The target is a protein sequence, possibly a single domain, encoded in segment 11/17 of the Photorhabdus luminescens subsp. laumondii TTO1 genome. The site is a largely helical surface with a few loop residues, and the binder is a nanobody, numbered sequentially rather than by an antibody scheme. All structures and binding effects here are inferred by computation, not observed.

Target: MHNDKTDAYVKRFNQVFNYIERHLDEPLTLEQLSEVANFSRYHFHRQFANYCGIPVGRYIQLMRLKRASYLHYLNFVHEVATHELLTDIYLPLK

Starting nanobody: DVQLQESGGGLVQAGGSLRLSCAASGSIRSFFNVGWWRQAPGKEREFVARIILGSEADLADSVKGRFTISIDSAENTLALQMNRLKPEDTAVYYCFALDNGFYWGQGTQVTVSS

Backbone model:
């Protein structure tokens, strides 16, 4: 279904997400990200928080943690695969 | 690439209840944000409810006390329980996820008759 305003914001923010992912191990500034989105700094910060539910700085922090956790996960999967012969420590208590 | 599929929409009388469900191709618990947005005819899409990773559920003021959002980890689905529905809740409801980008479902229609 057509939604001109939301679709426009989604397209611009997808460019920002791609930029962040490609430059995640580098310093990232609000100026760089707002320029990628072609927004003013204030408008970018406000709309990013509105659609994402978190400030862009927090999003970047979480993406960096996710990348770091993935590397630990790869090492951990090797150990867990060995351990699964003895126990199911993943078993969801939830 | 995350794929989202909504279900559970329909026609209901005011005061009634509906439960929406969203199935995801990726692990819902790994997303930074999962939730529901809605769009009434002629209006902009608006936030309804979300679960932010590491935080409690966040709901729009207009639905607090009436709607509940939850994740079923075993089924890998996101649910929206909608109680005491009003005609102004009539909209297309979209499942939404934030991960390395924005991901949206195709939407499911909810119509509340007066």
């Amino acid at each position: 279904m057509h939604n001109d305003k939301t679709d426009a914001y989604v397209k611009r923010f997808n460019q920002v997400f791609n930029y962040i992912e490609r430059h995640l191990d580098e310093p990232l500034t609000l100026e760089q990200l707002s320029e990628v989105a072609n927004f003013s700094r204030y408008h970018f910060h406000r709309q990013f928080a509105n659609y994402c539910g978190i400030p862009v700085g927090r999003y970047i922090q979480l993406m960096r943690l996710k990348r770091a956790s993935y590397l630990h996960y790869l090492n951990f999967v090797h150990e867990v695969a060995t351990h699964e012969l003895l126990t199911d420590i993943y078993l969801p208590l939830k | 690439d995350v794929q989202l599929q909504e279900s559970g929409g329909g026609l209901v009388q005011a005061g009634g209840s509906l439960r929406l469900s969203c199935a995801a191709s990726g692990s819902i618990r790994s997303f930074f944000n999962v939730g529901w947005w809605r769009q009434a005819p002629g209006k902009e899409r608006e936030f309804v409810a979300r679960i932010i990773l590491g935080s409690e559920a966040d709901l729009a003021d207009s639905v607090k006390g009436r709607f509940t959002i939850s994740i079923d980890s075993a089924e890998n689905t996101l649910a929206l329980q909608m109680n005491r529905l009003k005609p102004e809740d009539t909209a297309v409801y979209y499942c939404f996820a934030l991960d390395n980008g924005f991901y949206w479902g195709q939407g499911t229609q909810v119509t509340v008759s007066s």

At the outset, the nanobody's CDR3 residues Leu98 and Phe102 lie against a hydrophobic patch around target Phe17 and Cys52. From CDR1, Phe32 rests on target Tyr59, Leu62 and Met63, while CDR2 covers the target's Gly53–Ile54 loop. Each step mutates the working design, the best so far, and is compared with it.

The first step pairs F96D with G101A in CDR3, and the variant is predicted to bind about as well. Nanobody Phe96 only grazes target Tyr51, so the aspartate has little to lose. Ala101 settles against target Phe17, but nanobody Phe102 gives up target Val10 and Phe13. Gains and losses may cancel, and neither mutation is kept.

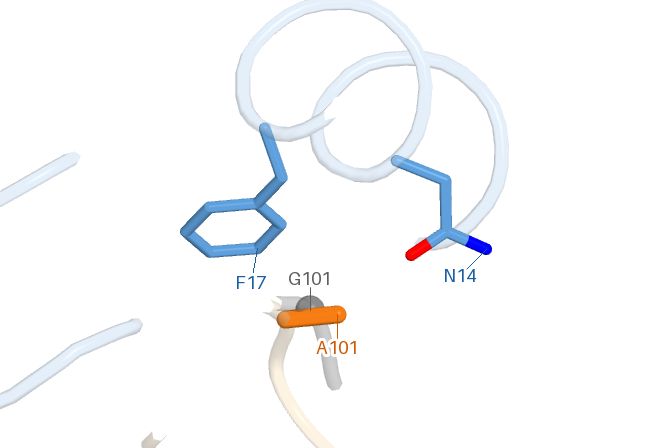
G101A beside target Asn14 and Phe17, with the old side chain gray, the new one orange and target residues blue. Here and below, any dashes link polar atoms that lie close in one sampled model; the description keeps to bonds found in a majority of the models.

Next come N33W and F102Y, which probably lower affinity sharply, per the model. No reliable pose emerges. Nanobody Asn33 had hydrogen-bonded to the backbone of target Cys52, and Phe102 had sat among hydrophobic side chains. A bulky indole or a buried hydroxyl could be responsible.

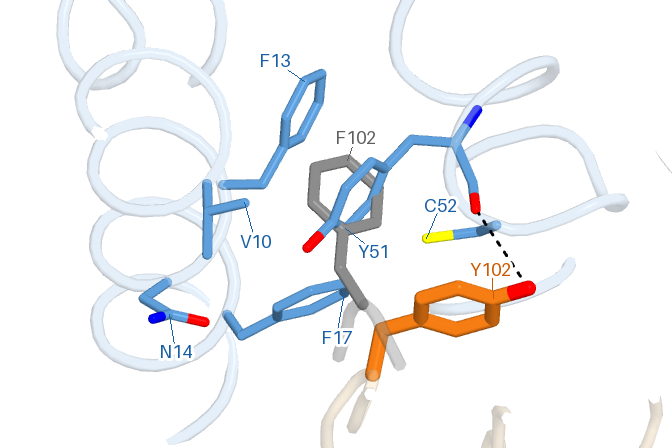
F102Y with target Val10, Phe13, Phe17, Tyr51 and Cys52.

With F32P and G101P, the nanobody's predicted hold is much weaker. The model cannot place this variant with confidence. Proline removes the Phe32 ring from target Tyr59, Leu62 and Met63, and either substitution could distort its loop.

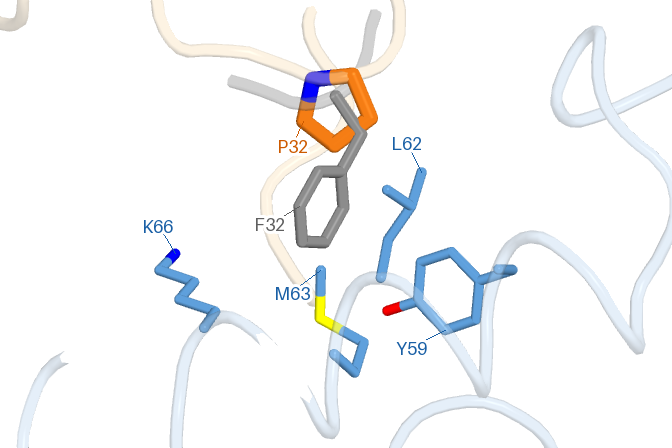
F32P with target Tyr59, Leu62, Met63 and Lys66.

The I52Y, D99S variant is predicted to bind better. In CDR2, Tyr52 keeps the isoleucine's contact with target Ile54 and adds a hydrogen bond to target Arg58. In CDR3, Ser99 loses the salt bridge to target Lys66 but retains the backbone hydrogen bond to target Tyr59, so that charge pair seems dispensable. The two mutations enter the working design together, their contributions unresolved.

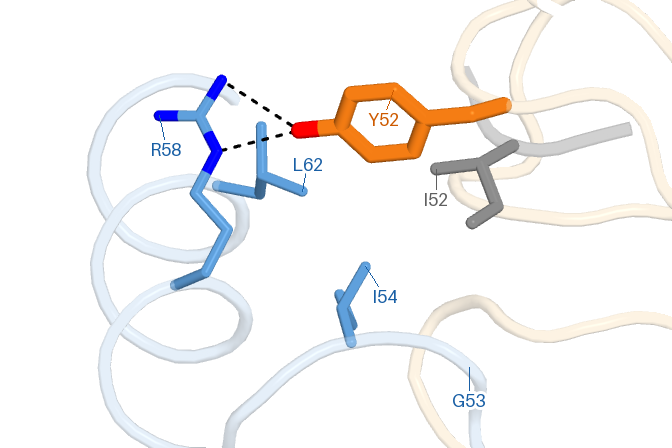
I52Y with target Gly53, Ile54, Arg58 and Leu62.

Per the model, Y52R with N100G probably reduces affinity greatly. Nanobody Arg52 still touches target Ile54 but loses the bond to Arg58. The pose shifts, separating nanobody Leu98 from target Ile54 and breaking the Ser99 backbone bond to target Tyr59. Nanobody Asn100 had made little contact, so glycine may act by loosening CDR3.

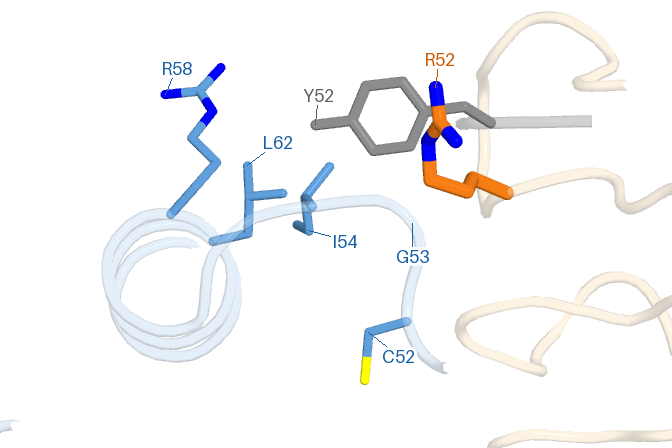
Y52R with target Gly53, Ile54, Arg58 and Leu62.

In the F32I, N33T variant, the modelled grip is far weaker. Nanobody Thr33 preserves the hydrogen bond to the target's Cys52 backbone. Ile32, however, trades target Met63 for Ile54, which nanobody Leu98 no longer reaches. I suspect the branched side chain covers this helical face less well than a flat ring.

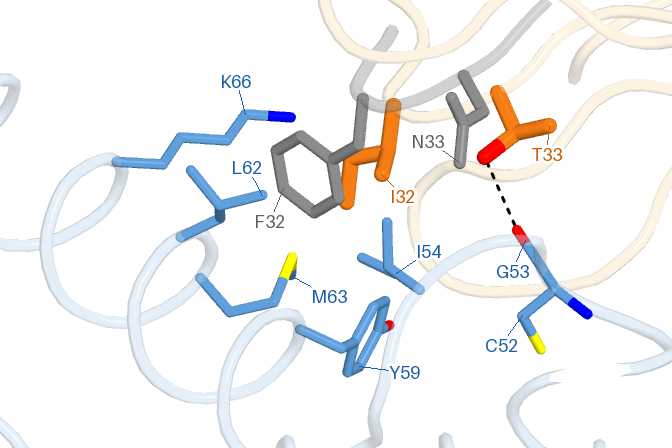
F32I and N33T with target Cys52, Ile54, Tyr59, Leu62 and Met63.

The N33L, Y52L variant is predicted to bind much worse. Nanobody Leu33 forfeits its predecessor's hydrogen bond and only brushes the target's Cys52–Ile54 stretch. Nanobody Leu52 finds no stable contact, where tyrosine had engaged target Ile54 and Arg58. Two polar interactions go with little packing in return, which plausibly explains the drop.

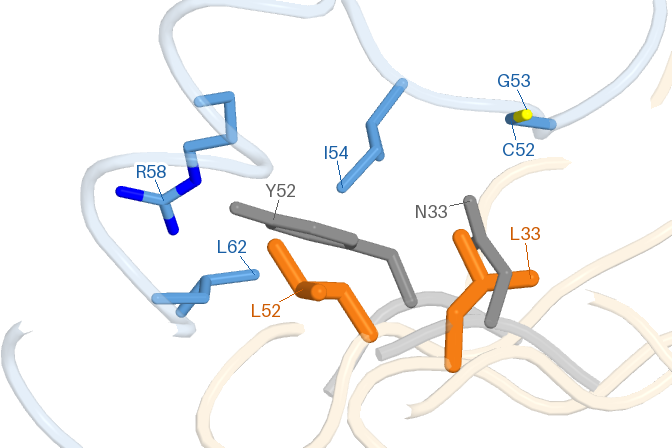
Y52L and N33L with target Cys52, Gly53, Ile54 and Arg58.

N33V with F102I probably boosts affinity, according to the model. Nanobody Val33 also gives up the hydrogen bond, but unlike leucine it nestles against target Ile54. Ile102 stays on target Phe17 and Cys52, and nanobody Phe96 now reaches that cysteine too. Compact hydrophobic side chains may let the surfaces fit more closely, and both mutations join the working design.

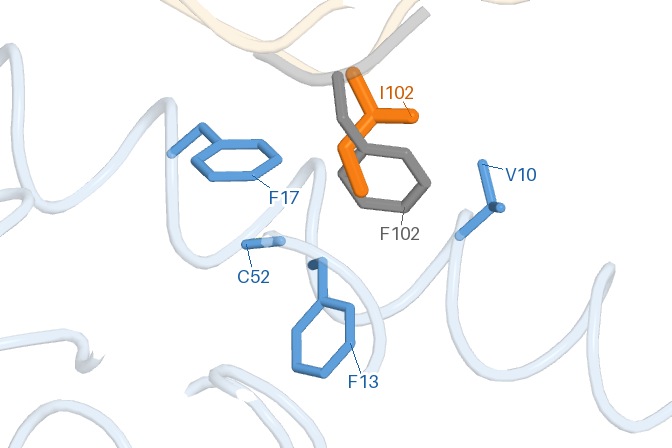
F102I with target Val10, Phe13, Phe17 and Cys52.

With F96D and L98V, the computed hold is weaker. Nanobody Leu98 had spanned target Phe17, Cys52, Ile54 and Tyr59, whereas valine reaches only Cys52. Asp96 loses the phenylalanine's contact with that cysteine. F96D was tolerated in the first step, which points toward the valine, though Phe96 had less to lose then.

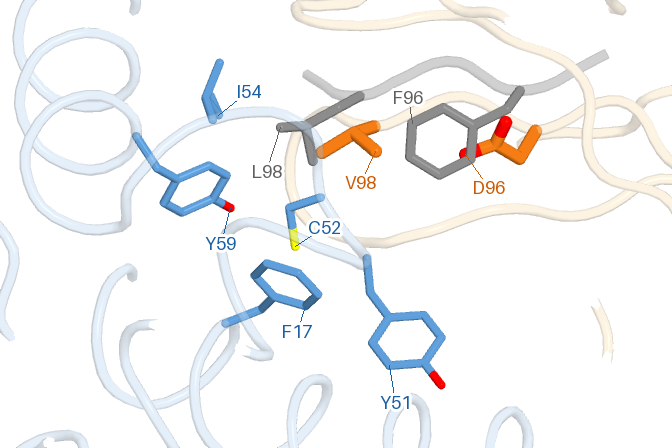
L98V and F96D with target Phe17, Tyr51, Cys52, Ile54 and Tyr59.

The F96M, L98Y variant is predicted to bind far worse. It yields no trustworthy pose, so its contacts are unknown. Both original side chains meet target Cys52, and a tyrosine may be too large for the space nanobody Leu98 fills, although methionine could share the blame.

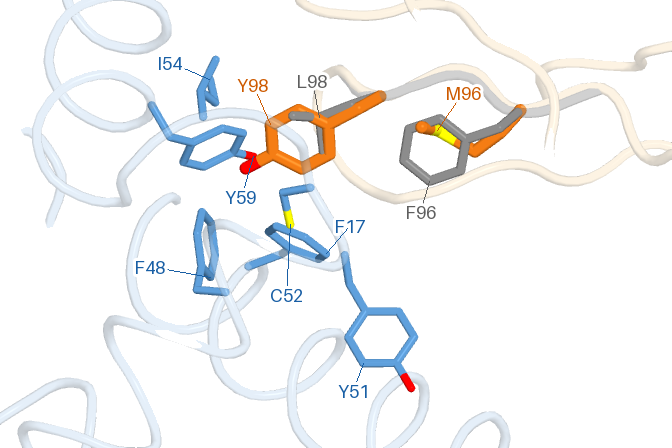
L98Y and F96M, overlaid on the earlier design's pose, with target Phe17, Cys52, Ile54 and Tyr59.

Per the model, Y52E with G101N probably leaves affinity about the same. Nanobody Glu52 keeps touching target Ile54 and forms a salt bridge with Arg58. That may offset two losses: the hydrogen bond Tyr52 makes to the target's Gly53 backbone in the working design, and nanobody Leu53's contact with target Leu62. Asn101, like glycine, only skims the target. The pair is not carried forward.

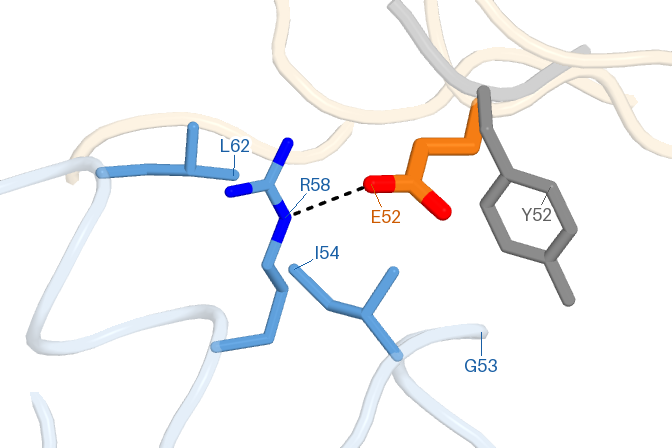
Y52E with target Gly53, Ile54, Arg58 and Leu62.

In the F32S, L98V variant, the predicted hold is much weaker. No dependable pose remains. Nanobody Phe32 and Leu98 both bear on target Tyr59, and shrinking them together presumably strips much of the hydrophobic center from the interface.

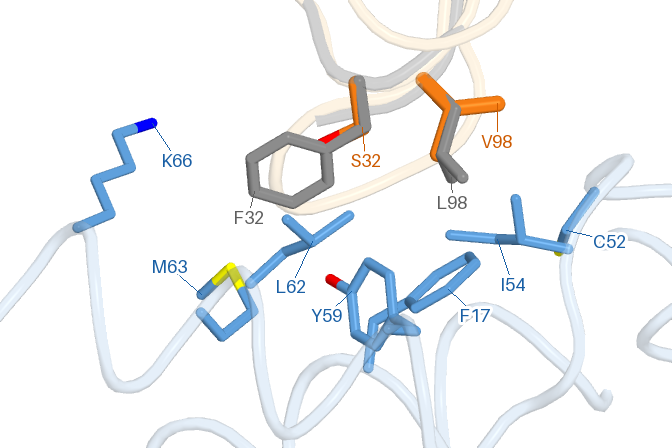
L98V and F32S, overlaid on the earlier design's pose, with target Phe17, Ile54, Tyr59, Leu62 and Met63.

The V33E, Y52W variant is expected to bind much worse. Its placement is too uncertain to read contacts from. Both nanobody positions had rested on target Ile54, where a carboxylate could be costly to bury and an indole hard to accommodate.

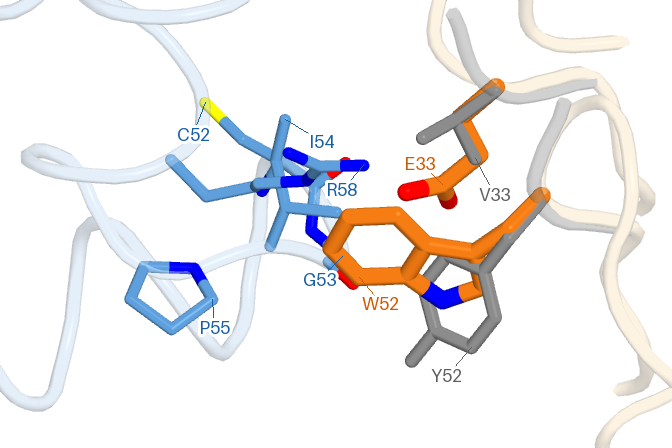
Y52W and V33E, overlaid on the earlier design's pose, with target Gly53, Ile54 and Arg58.

Y52R with L53I probably raises affinity, per the model. Nanobody Arg52 retains the hydrogen bond to the target's Gly53 backbone and the contact with Ile54, while Ile53 meets target Leu62 as leucine did. These similar contacts do not explain the gain, but both mutations enter the working design. The earlier loss with Y52R therefore likely reflects N100G or the different background.

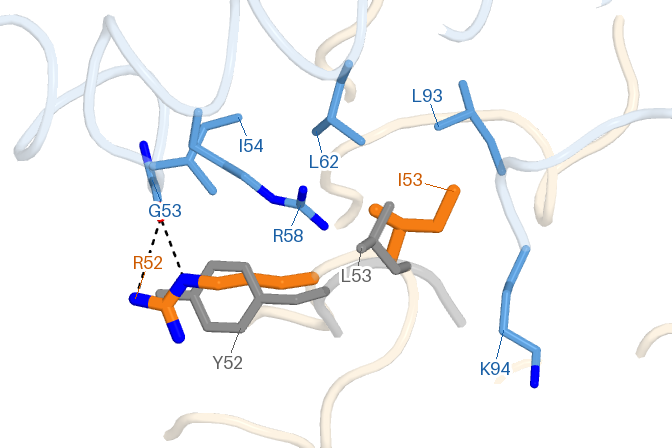
Y52R and L53I with target Gly53, Ile54, Arg58 and Leu62.

With R52I and I102F, both reversions to the starting residues, the modelled hold is weaker. Nanobody Ile52 keeps target Ile54 but cannot donate a side-chain hydrogen bond to Gly53. Phe102 adds target Phe13 and Tyr51, yet nanobody Phe96 leaves target Cys52. The broader reach of the ring apparently does not make up for these losses.

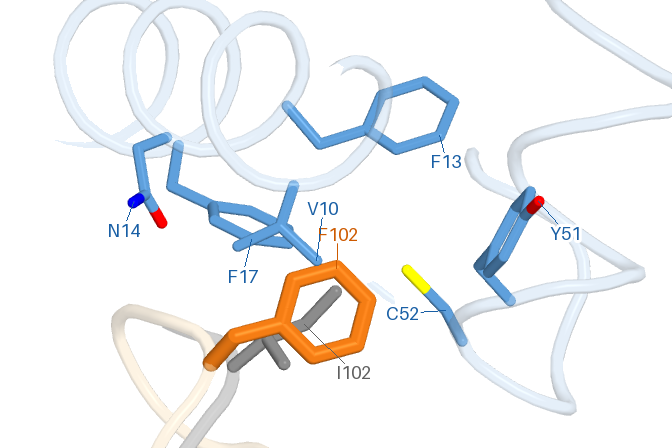
I102F with target Val10, Phe13, Phe17, Tyr51 and Cys52.

The F96W, N100Y variant is predicted to bind worse. Nanobody Trp96 stays on target Cys52. Tyr100, replacing a marginal contact, lies against target Glu21 and Met63 and makes a backbone hydrogen bond to Tyr59. Meanwhile nanobody Ile53 leaves target Leu62. The added bulk may disturb the fit, but the contacts alone do not account for the decline.

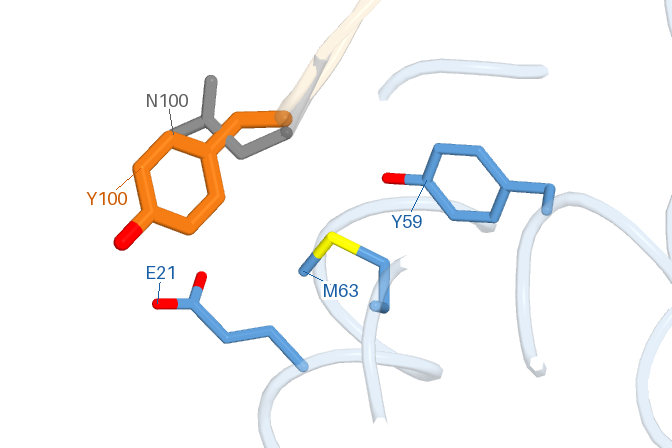
N100Y with target Glu21, Tyr59 and Met63.

The best design overall is the one reached with Y52R and L53I. It differs from the start by N33V, I52R, L53I, D99S and F102I, has a confidently modelled interface, and is predicted to bind far better.

Final nanobody: DVQLQESGGGLVQAGGSLRLSCAASGSIRSFFVVGWWRQAPGKEREFVARIRIGSEADLADSVKGRFTISIDSAENTLALQMNRLKPEDTAVYYCFALSNGIYWGQGTQVTVSS

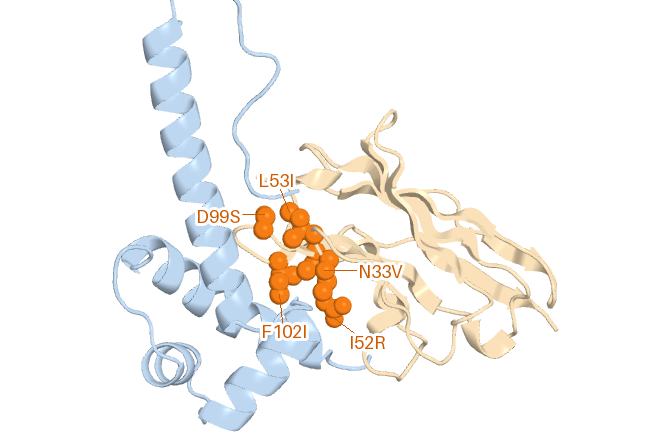
The final complex, with the target pale blue, the nanobody pale orange and side chains that differ from the start as orange spheres.

The predictions favor a binder that covers the target's hydrophobic surface with closely fitting side chains. Nanobody Phe32 lies across target Tyr59, Leu62 and Met63, and Leu98 bridges target Phe17, Cys52, Ile54 and Tyr59. Every variant replacing either fares worse, though always with a second mutation present. Around them, the model favors a compact valine at nanobody position 33 against target Ile54, and isoleucine at 102 with phenylalanine at 96 around target Cys52.

At nanobody position 52, the favored side chains both touch target Ile54 and make a polar interaction, as arginine, tyrosine and glutamate can, with Ile53 alongside on target Leu62. At nanobody position 99, the backbone bond to target Tyr59 seems to matter more than charge. Since mutations came in pairs, the cautions are tentative: avoid bulky or charged residues at nanobody position 33, tyrosine at 98 or 102, proline at 32 or 101, and glycine at 100.